A leucine sat in a loop of the target, offering a nonpolar side chain beside a strand whose backbone was available for hydrogen bonding. The target was immunity protein 26 of a bacterial polymorphic toxin system, and its partner was a 69-residue minibinder. All structures and binding effects described here came from computation rather than experiment.

Target sequence: MAARKKKWNIGDLFTVPLQDHSFSIGRVVGFEPKALNSAICAFYAHHVDAVPDNEIILSDNELISVLFVTRDLLDSGDWKVFSASSNVFHLDKYIDLSSLRSNGFIGVKSIGSGLIIELMNAYYKLSPWNDYFNPNYLDSLILSPDKKPKDVILK

Starting binder, the first incumbent: MSKDAFFELEILKQTDTEVAFRLSDGKYVVGPNTSDVDANPSLFERLSREVSEEEAAEIAAELIREAAQ

Computed backbone of the complex, before any changes:
């Protein structure tokens, strides 16, 4: 039986389309079939007007979040892969996968791709920061408070 | 472009065949745990069922006992 081939690989850079038709940048940094078939993605404070033609070198200073995410928009190509990455992402700095695997991923949250898009819209002041589930929900998605942009829109 | 996934899924417990998880709206769901099911919500929803918090806790405990065998 032939295995279904996915359209993306660990290391791939992709665009996240925003509501003003600009793009933010994500990176596939892992894949966990046993965590609801989730991709693990890094999302960056990198904002472009068009899908890049070439690799963008992303620095740790630009890193906003590292999350398990639903893979639906990677699979559909709505999160469009535009390049592989040439530098190494040190996932173990952010996520202890061996511990999570040993515990059957109990407590792991897989974040819906739509919520990621809303995080990035809010990051670039296209929508309110405090308008999802509870006022602090988007704060829970970023690595630390210093990653939150200044002067976010509040509802 | 479609923004289909406006939710999060928290894994409560799983075996090789089943997973119990919590949705961000507070609902509890039990469904099959298959690596071949992609993020197609209509297919996954047809194979899954919503349960109460108490039932989810009971199913999660049952899944733990089954996995220990």
């Amino acid at each position: 039986m032939a295995a279904r081939k996915k359209k993306w690989n660990i290391g791939d850079l992709f665009t996240v389309p925003l509501q003003d038709h600009s793009f933010s940048i994500g990176r596939v940094v892992g894949f966990e079939p046993k965590a609801l078939n989730s991709a693990i993605c890094a999302f960056y404070a990198h904002h472009v007007d068009a899908v890049p033609d070439n690799e963008i070198i992303l620095s740790d200073n630009e890193l906003i979040s590292v999350l398990f995410v639903t893979r639906d928009l990677l699979d559909s190509g709505d999160w469009k892969v535009f390049s592989a990455s040439s530098n190494v992402f040190h996932l173990d700095k952010y996520i202890d996968l061996s511990s999570l695997r040993s515990n059957g991923f109990i407590g792991v949250k897989s974040i819906g791709s739509g919520l990621i898009i809303e995080l990035m819209n809010a990051y670039y002041k296209l929508s309110p920061w405090n308008d999802y589930f509870n006022p602090n929900y988007l704060d829970s998605l970023i690595l630390s408070p210093d990653k939150k942009p200044k002067d976010v829109i509040l509802k | 472009m479609s923004k289909d996934a406006f939710f999060e899924l928290e894994i409560l417990k799983q075996t090789d065949t089943e997973v119990a998880f919590r949705l961000s709206d507070g609902k509890y769901v039990v469904g099959p745990n298959t690596s071949d099911v992609d993020a197609n919500p209509s297919l996954f929803e047809r194979l899954s069922r919503e349960v109460s918090e108490e039932e989810a806790a009971e199913i999660a405990a049952e899944l733990i006992r089954e996995a220990a065998q």

## Design 1: Three sites of contact

The binder received E8L, I11L and S24A. Glu8, in its first strand, had formed a salt bridge with target Lys109 and a hydrogen bond with Tyr137. Ile11 had rested against target Ala35, Leu36 and Phe105, and loop residue Ser24 against target Phe133. Owing to these mutations, the complex was predicted to weaken greatly. No reliable pose emerged. Leucine could not reproduce the polar bonds of Glu8, a plausible cost, though no mutation was isolated.

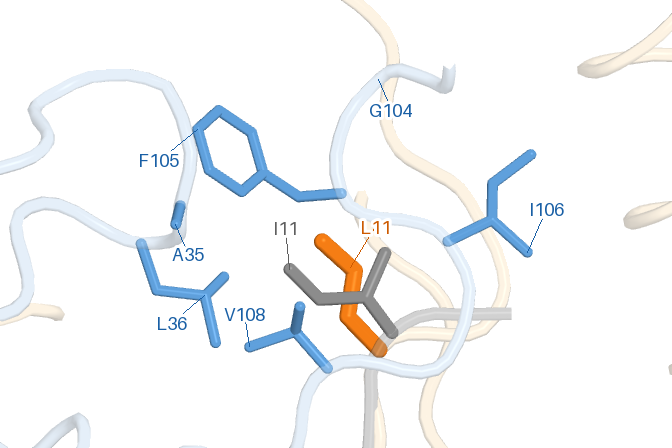
Binder mutation I11L, with the old side chain gray, the new one orange, and target residues including Ala35, Leu36 and Phe105 blue. Each close-up shows one of several predicted models, with close polar atoms joined by dashes; only those that persist from model to model count as bonds in the text.

## Design 2: Loop, strand and helix

This design combined F6Y, E10W and D38N. Phe6, in the binder's opening loop, had touched target Gly114 and Glu118, while strand residue Glu10 lay against target Gly107 and Lys109. Asp38, in the first helix, had sat near the like charge of target Asp75. Introducing these mutations lowered the predicted affinity. The binder could not be placed with confidence, and any relief of charge repulsion apparently failed to offset the other changes.

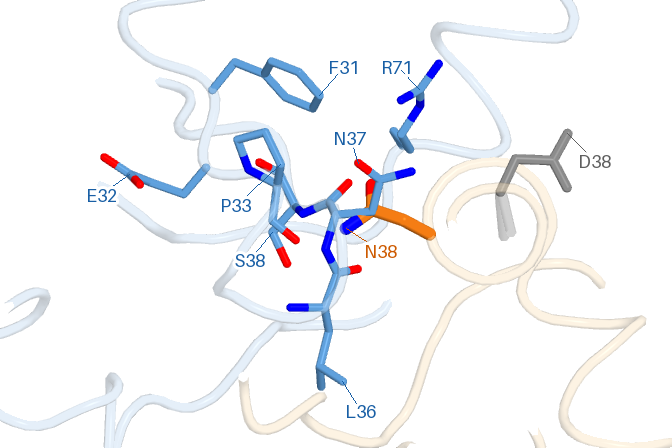
D38N, overlaid on the earlier pose, near target Leu36, Asn37 and Arg71.

## Design 3: Positions 6, 8 and 39

F6Q and E8M replaced the ring beside target Gly114 and the carboxylate paired with target Lys109, while A39K altered a helix residue that had grazed target Thr70 and Asp72. The variant was predicted to bind less tightly than the incumbent. Its pose was uncertain, leaving the lost salt bridge as only one candidate cause.

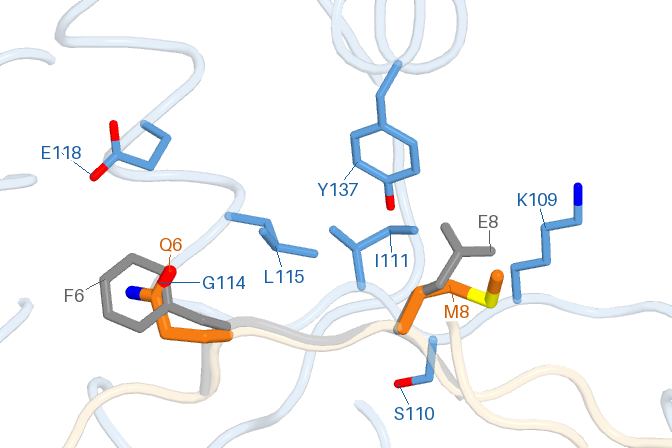
E8M and F6Q with target Lys109, Ile111, Gly114, Glu118 and Tyr137.

## Design 4: Near the amino terminus

M1N changed a binder residue with no lasting target contact. It came with F6I, beside target Gly114 and Glu118, and E10W, beside target Gly107 and Lys109. With these mutations, the modelled complex weakened sharply. No dependable structure explained why, although E10W, shared with design 2, was a reasonable suspect.

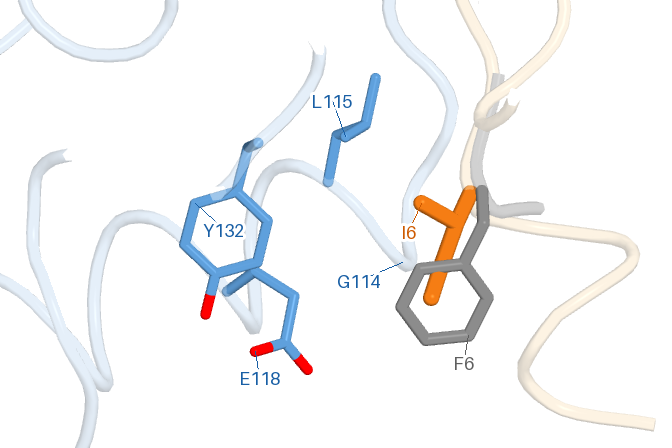
F6I with target Gly114, Leu115, Glu118 and Tyr132.

## Design 5: Along the first strand

Next came I11A, K13R and Q14F. Binder Ile11 had contacted the target's Leu36 and Phe105, Lys13 had leaned on target Ile106, and Gln14 had hydrogen-bonded to the target backbone at Lys34 and Gly104. Introducing the set greatly lowered the computed affinity. The new contacts could not be established, but alanine offered less nonpolar surface and phenylalanine lacked the amide, so either could have contributed.

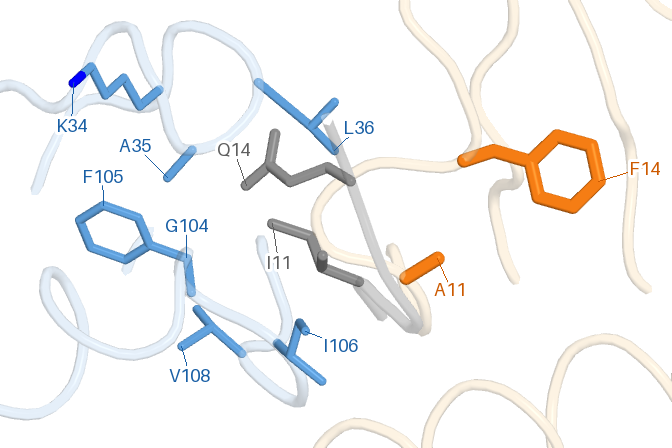
I11A and Q14F with target Lys34, Leu36, Gly104 and Phe105.

## Design 6: Glutamate in the helix

S35E replaced a binder serine whose backbone had hydrogen-bonded to target Asn37. The variant was predicted to bind about as tightly as the incumbent and was not kept. Glu35 merely brushed target Arg4 and Asn37, suggesting that its charge had found no firm partner.

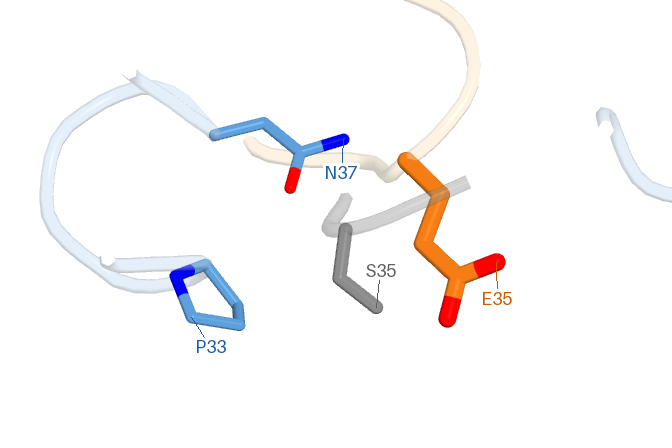
S35E beside target Pro33 and Asn37.

## Design 7: Glycine in the loop

F6G removed the binder ring that had lain against target Gly114 and Glu118. After this mutation, the modelled complex held about as well as before, and the incumbent stayed. Gly6 made only glancing contact, and the pose shifted. Binder Ala5 lost some contacts, but Phe21 reached target Leu36 and binder Asp38 formed a salt bridge with target Lys34. These gains may have balanced the losses.

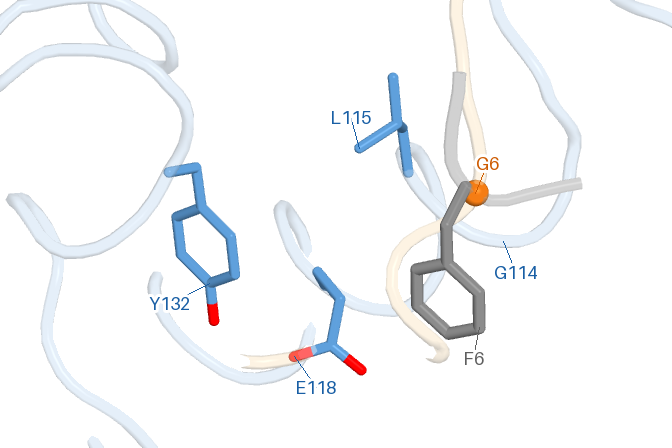
F6G with target Gly114, Leu115 and Glu118.

## Design 8: Glycine in the strand

K13G removed the long, charged binder side chain that had rested on target Ile106. Introducing it raised the predicted affinity greatly, and this design became the incumbent. Gly13 hardly touched Ile106, but Ile64, from the binder's third helix, now packed against that target residue. The lysine had probably obstructed a better hydrophobic partner.

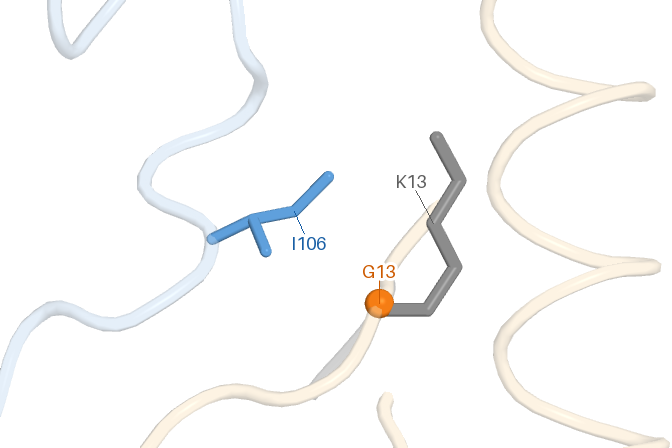
K13G beside target Ile106.

## Design 9: Positions 4, 9 and 14

D4H, L9T and Q14D were added to the K13G incumbent. Binder Asp4 had skimmed the target around Asp72 and Ser113. Leu9 had touched target Leu36 and paired with the Ser110 backbone, while binder Gln14 had bonded to target Lys34 and Gly104. The variant was predicted to bind far less tightly than the incumbent. His4 made only light contact and Thr9 kept the leucine's partners, whereas Asp14 lay against target Gly104 without the hydrogen bonds. Their loss was a likely contributor.

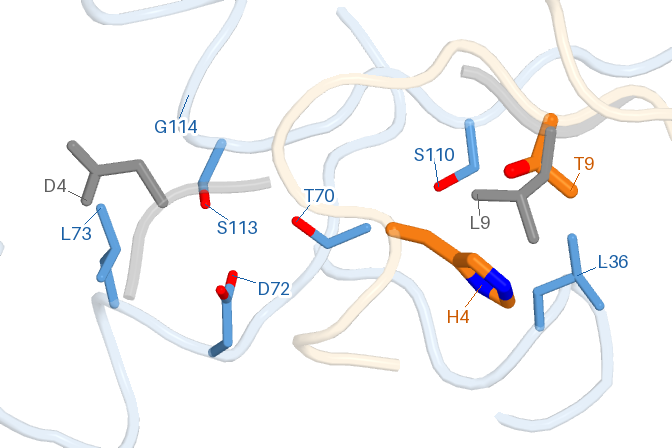
L9T and D4H with target Leu36, Thr70, Asp72 and Ser110.

## Design 10: Aspartate at position 14

Q14D was now made alone, replacing the binder amide that had reached the target backbone at Lys34 and Gly104. Owing to this mutation, the predicted complex weakened greatly. Asp14 scarcely met either residue. Aspartate is shorter than glutamine, and its charged side chain cannot donate a hydrogen bond to a backbone carbonyl, which probably explained the loss.

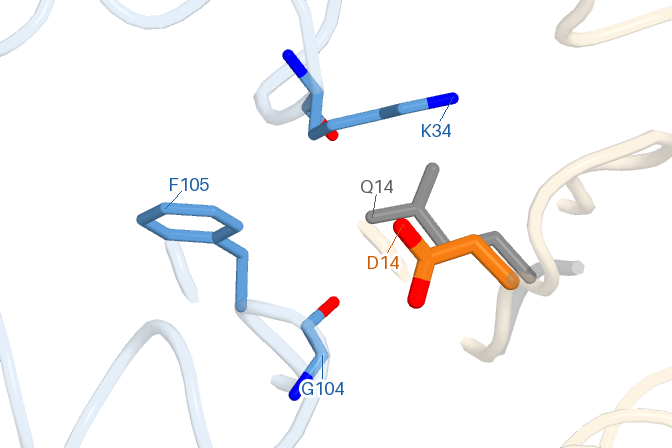
Q14D with target Lys34, Gly104 and Phe105.

## Design 11: Positions 5, 8 and 14

This design carried A5L, E8S and Q14V. Binder Ala5 had touched target Gly112 and bonded to the backbone of Gly114 and Leu115. Glu8 had engaged target Lys109, Ile111 and Tyr137, and Gln14 the target backbone. Introducing the mutations lowered the expected affinity. Leu5 added contacts with target Thr70, Asp72 and Ser113. Ser8 still bonded to target Tyr137 but lacked the salt bridge, and Val14 lost the glutamine's hydrogen bonds. The added packing apparently could not repay these polar losses.

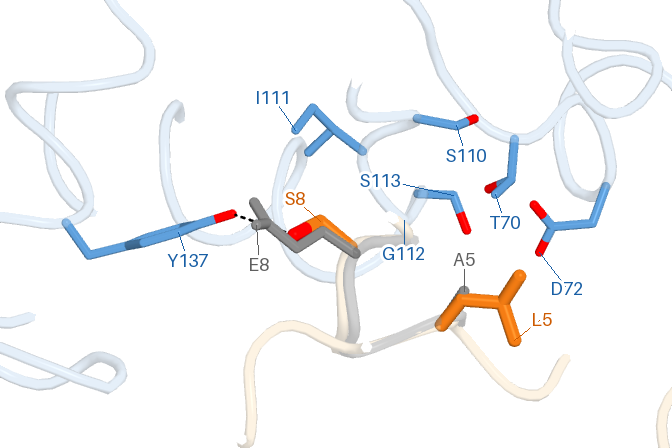
A5L and E8S with target Thr70, Asp72, Ile111 and Tyr137.

## Design 12: Tyrosine in the loop

A5Y enlarged the small binder residue that had sat against target Gly112. The variant was computed to bind about as tightly as the incumbent, which was retained. Tyr5 met target Asp72 and formed backbone bonds with Ser113, Gly114 and Leu115, while binder Asp38 settled against target Asn37. The loop seemed to accommodate bulk without profiting from it.

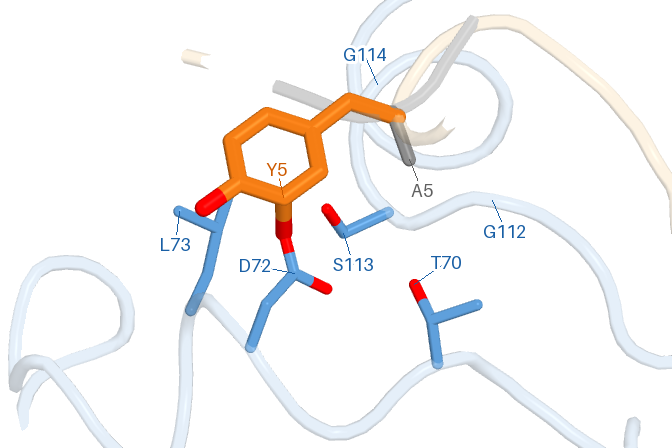
A5Y with target Asp72, Gly112, Ser113 and Gly114.

## Design 13: Loop and helix together

F7M altered a binder loop residue whose backbone had paired with target Gly112. In the helix, S35E replaced a serine that by now had no steady partner, and D38F an aspartate that had grazed target Asn37. Owing to these mutations, the modelled complex strengthened, and all three joined K13G in the new incumbent.

Met7 kept the backbone bond, Glu35 touched target Asn37 and formed a salt bridge with Arg71, and Phe38 lay against target Leu36. The pose shifted, bringing binder Phe6 onto target Thr70 and Asp72 while binder Ala5 lost its contacts. Charge pairing and burial of the leucine were both plausible benefits, but neither was isolated, and S35E alone had been neutral in the starting binder.

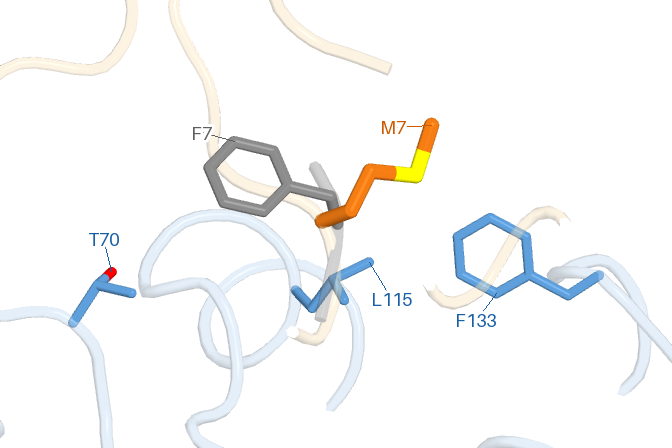
F7M with target Thr70, Leu115 and Phe133.

## Design 14: Phenylalanine at position 4

D4F replaced a binder loop aspartate that had no persistent target contact in the incumbent. Introducing it lowered the predicted affinity. Phe4 only brushed target Gly112. The binder's amino terminus gained contacts, but its Phe6 left target Thr70 and Asp72, and its Phe21 left target Leu36. The ring may have favored a less useful loop arrangement.

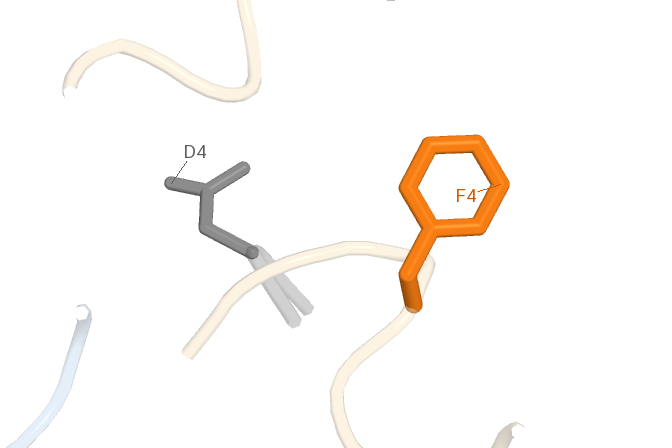
D4F, with the earlier binder overlaid on the new pose and no target residue near enough to draw.

## Design 15: Isoleucine in the strand

E10I replaced the binder glutamate that had lain against target Gly107 and Lys109. The variant was predicted to bind far less tightly than the incumbent. Ile10 kept the same neighbors, so local packing did not explain the result. The acid may have supplied a longer-range attraction to target Lys109. Indirect effects were also possible, since binder Phe6 moved back to target Gly114 and binder Phe21 lost target Leu36.

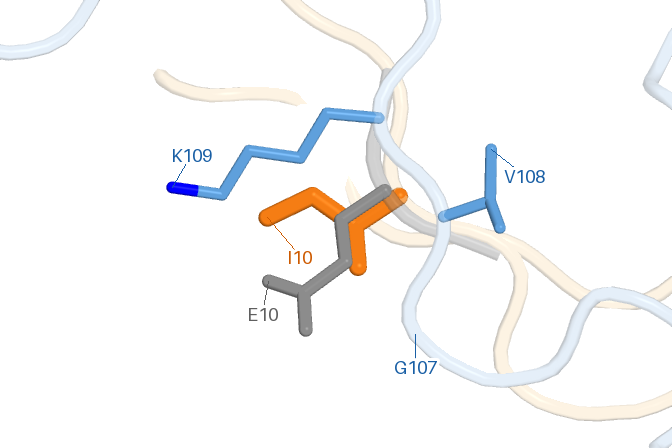
E10I with target Gly107, Val108 and Lys109.

## Design 16: Strand and third helix

E8G removed the binder side chain that had engaged target Lys109 and Tyr137, I11A shortened the one against target Leu36, Phe105 and Ile106, and I64Q replaced another partner of Ile106. With these mutations, the computed complex weakened greatly. No trustworthy pose was obtained. Losses of charge pairing and hydrophobic surface probably contributed, in unknown shares.

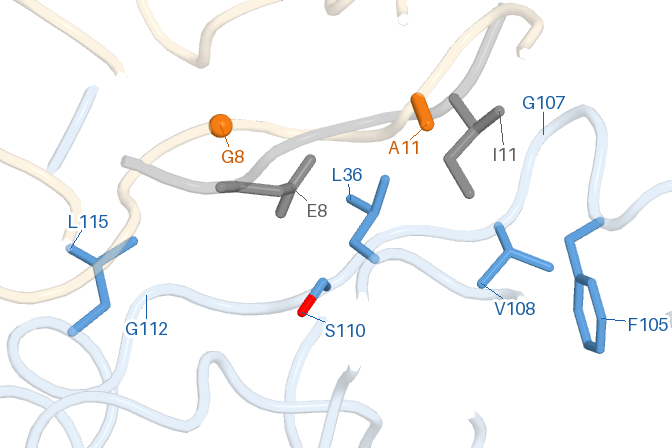
I11A and E8G, overlaid on the earlier pose, with target Leu36, Phe105, Val108 and Ser110.

## What the target favored

Design 13 ranked best overall. It carried F7M, K13G, S35E and D38F and was predicted to bind far more tightly than the starting binder.

Final sequence: MSKDAFMELEILGQTDTEVAFRLSDGKYVVGPNTEDVFANPSLFERLSREVSEEEAAEIAAELIREAAQ

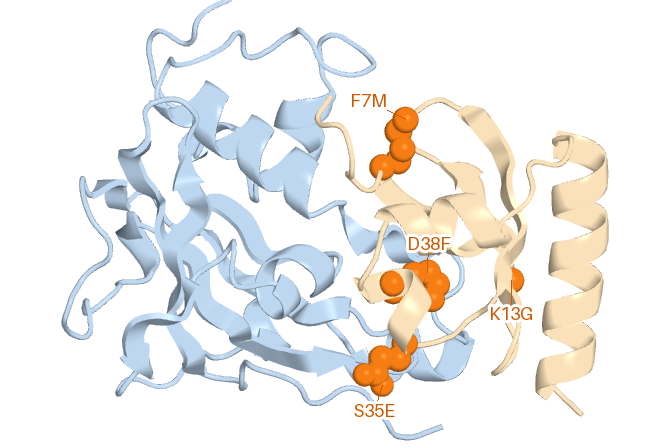
The final complex, with the target pale blue, the binder pale orange and side chains that differ from the start as orange spheres.

The predictions favored a binder whose backbone at positions 7, 9 and 11 paired with the target from Gly107 to Gly112. Hydrophobic binder residues Leu9, Ile11, Val19, Phe21 and Phe38 gathered around target Leu36. Single mutations gave the clearest preferences: glutamine at 14 to bond with the target backbone, glutamate at 10 beside target Lys109, and glycine at 13, apparently leaving room for binder Ile64 to reach target Ile106. Glutamates at 8 and 35, paired with target Lys109 and Arg71, were supported only by combined mutations.

Binder position 5 tolerated tyrosine and position 6 glycine, at least in earlier incumbents. The predictions disfavored phenylalanine at 4, lysine at 13, and every design that gave up the acid at 8 or 10, the isoleucine at 11 or the amide at 14.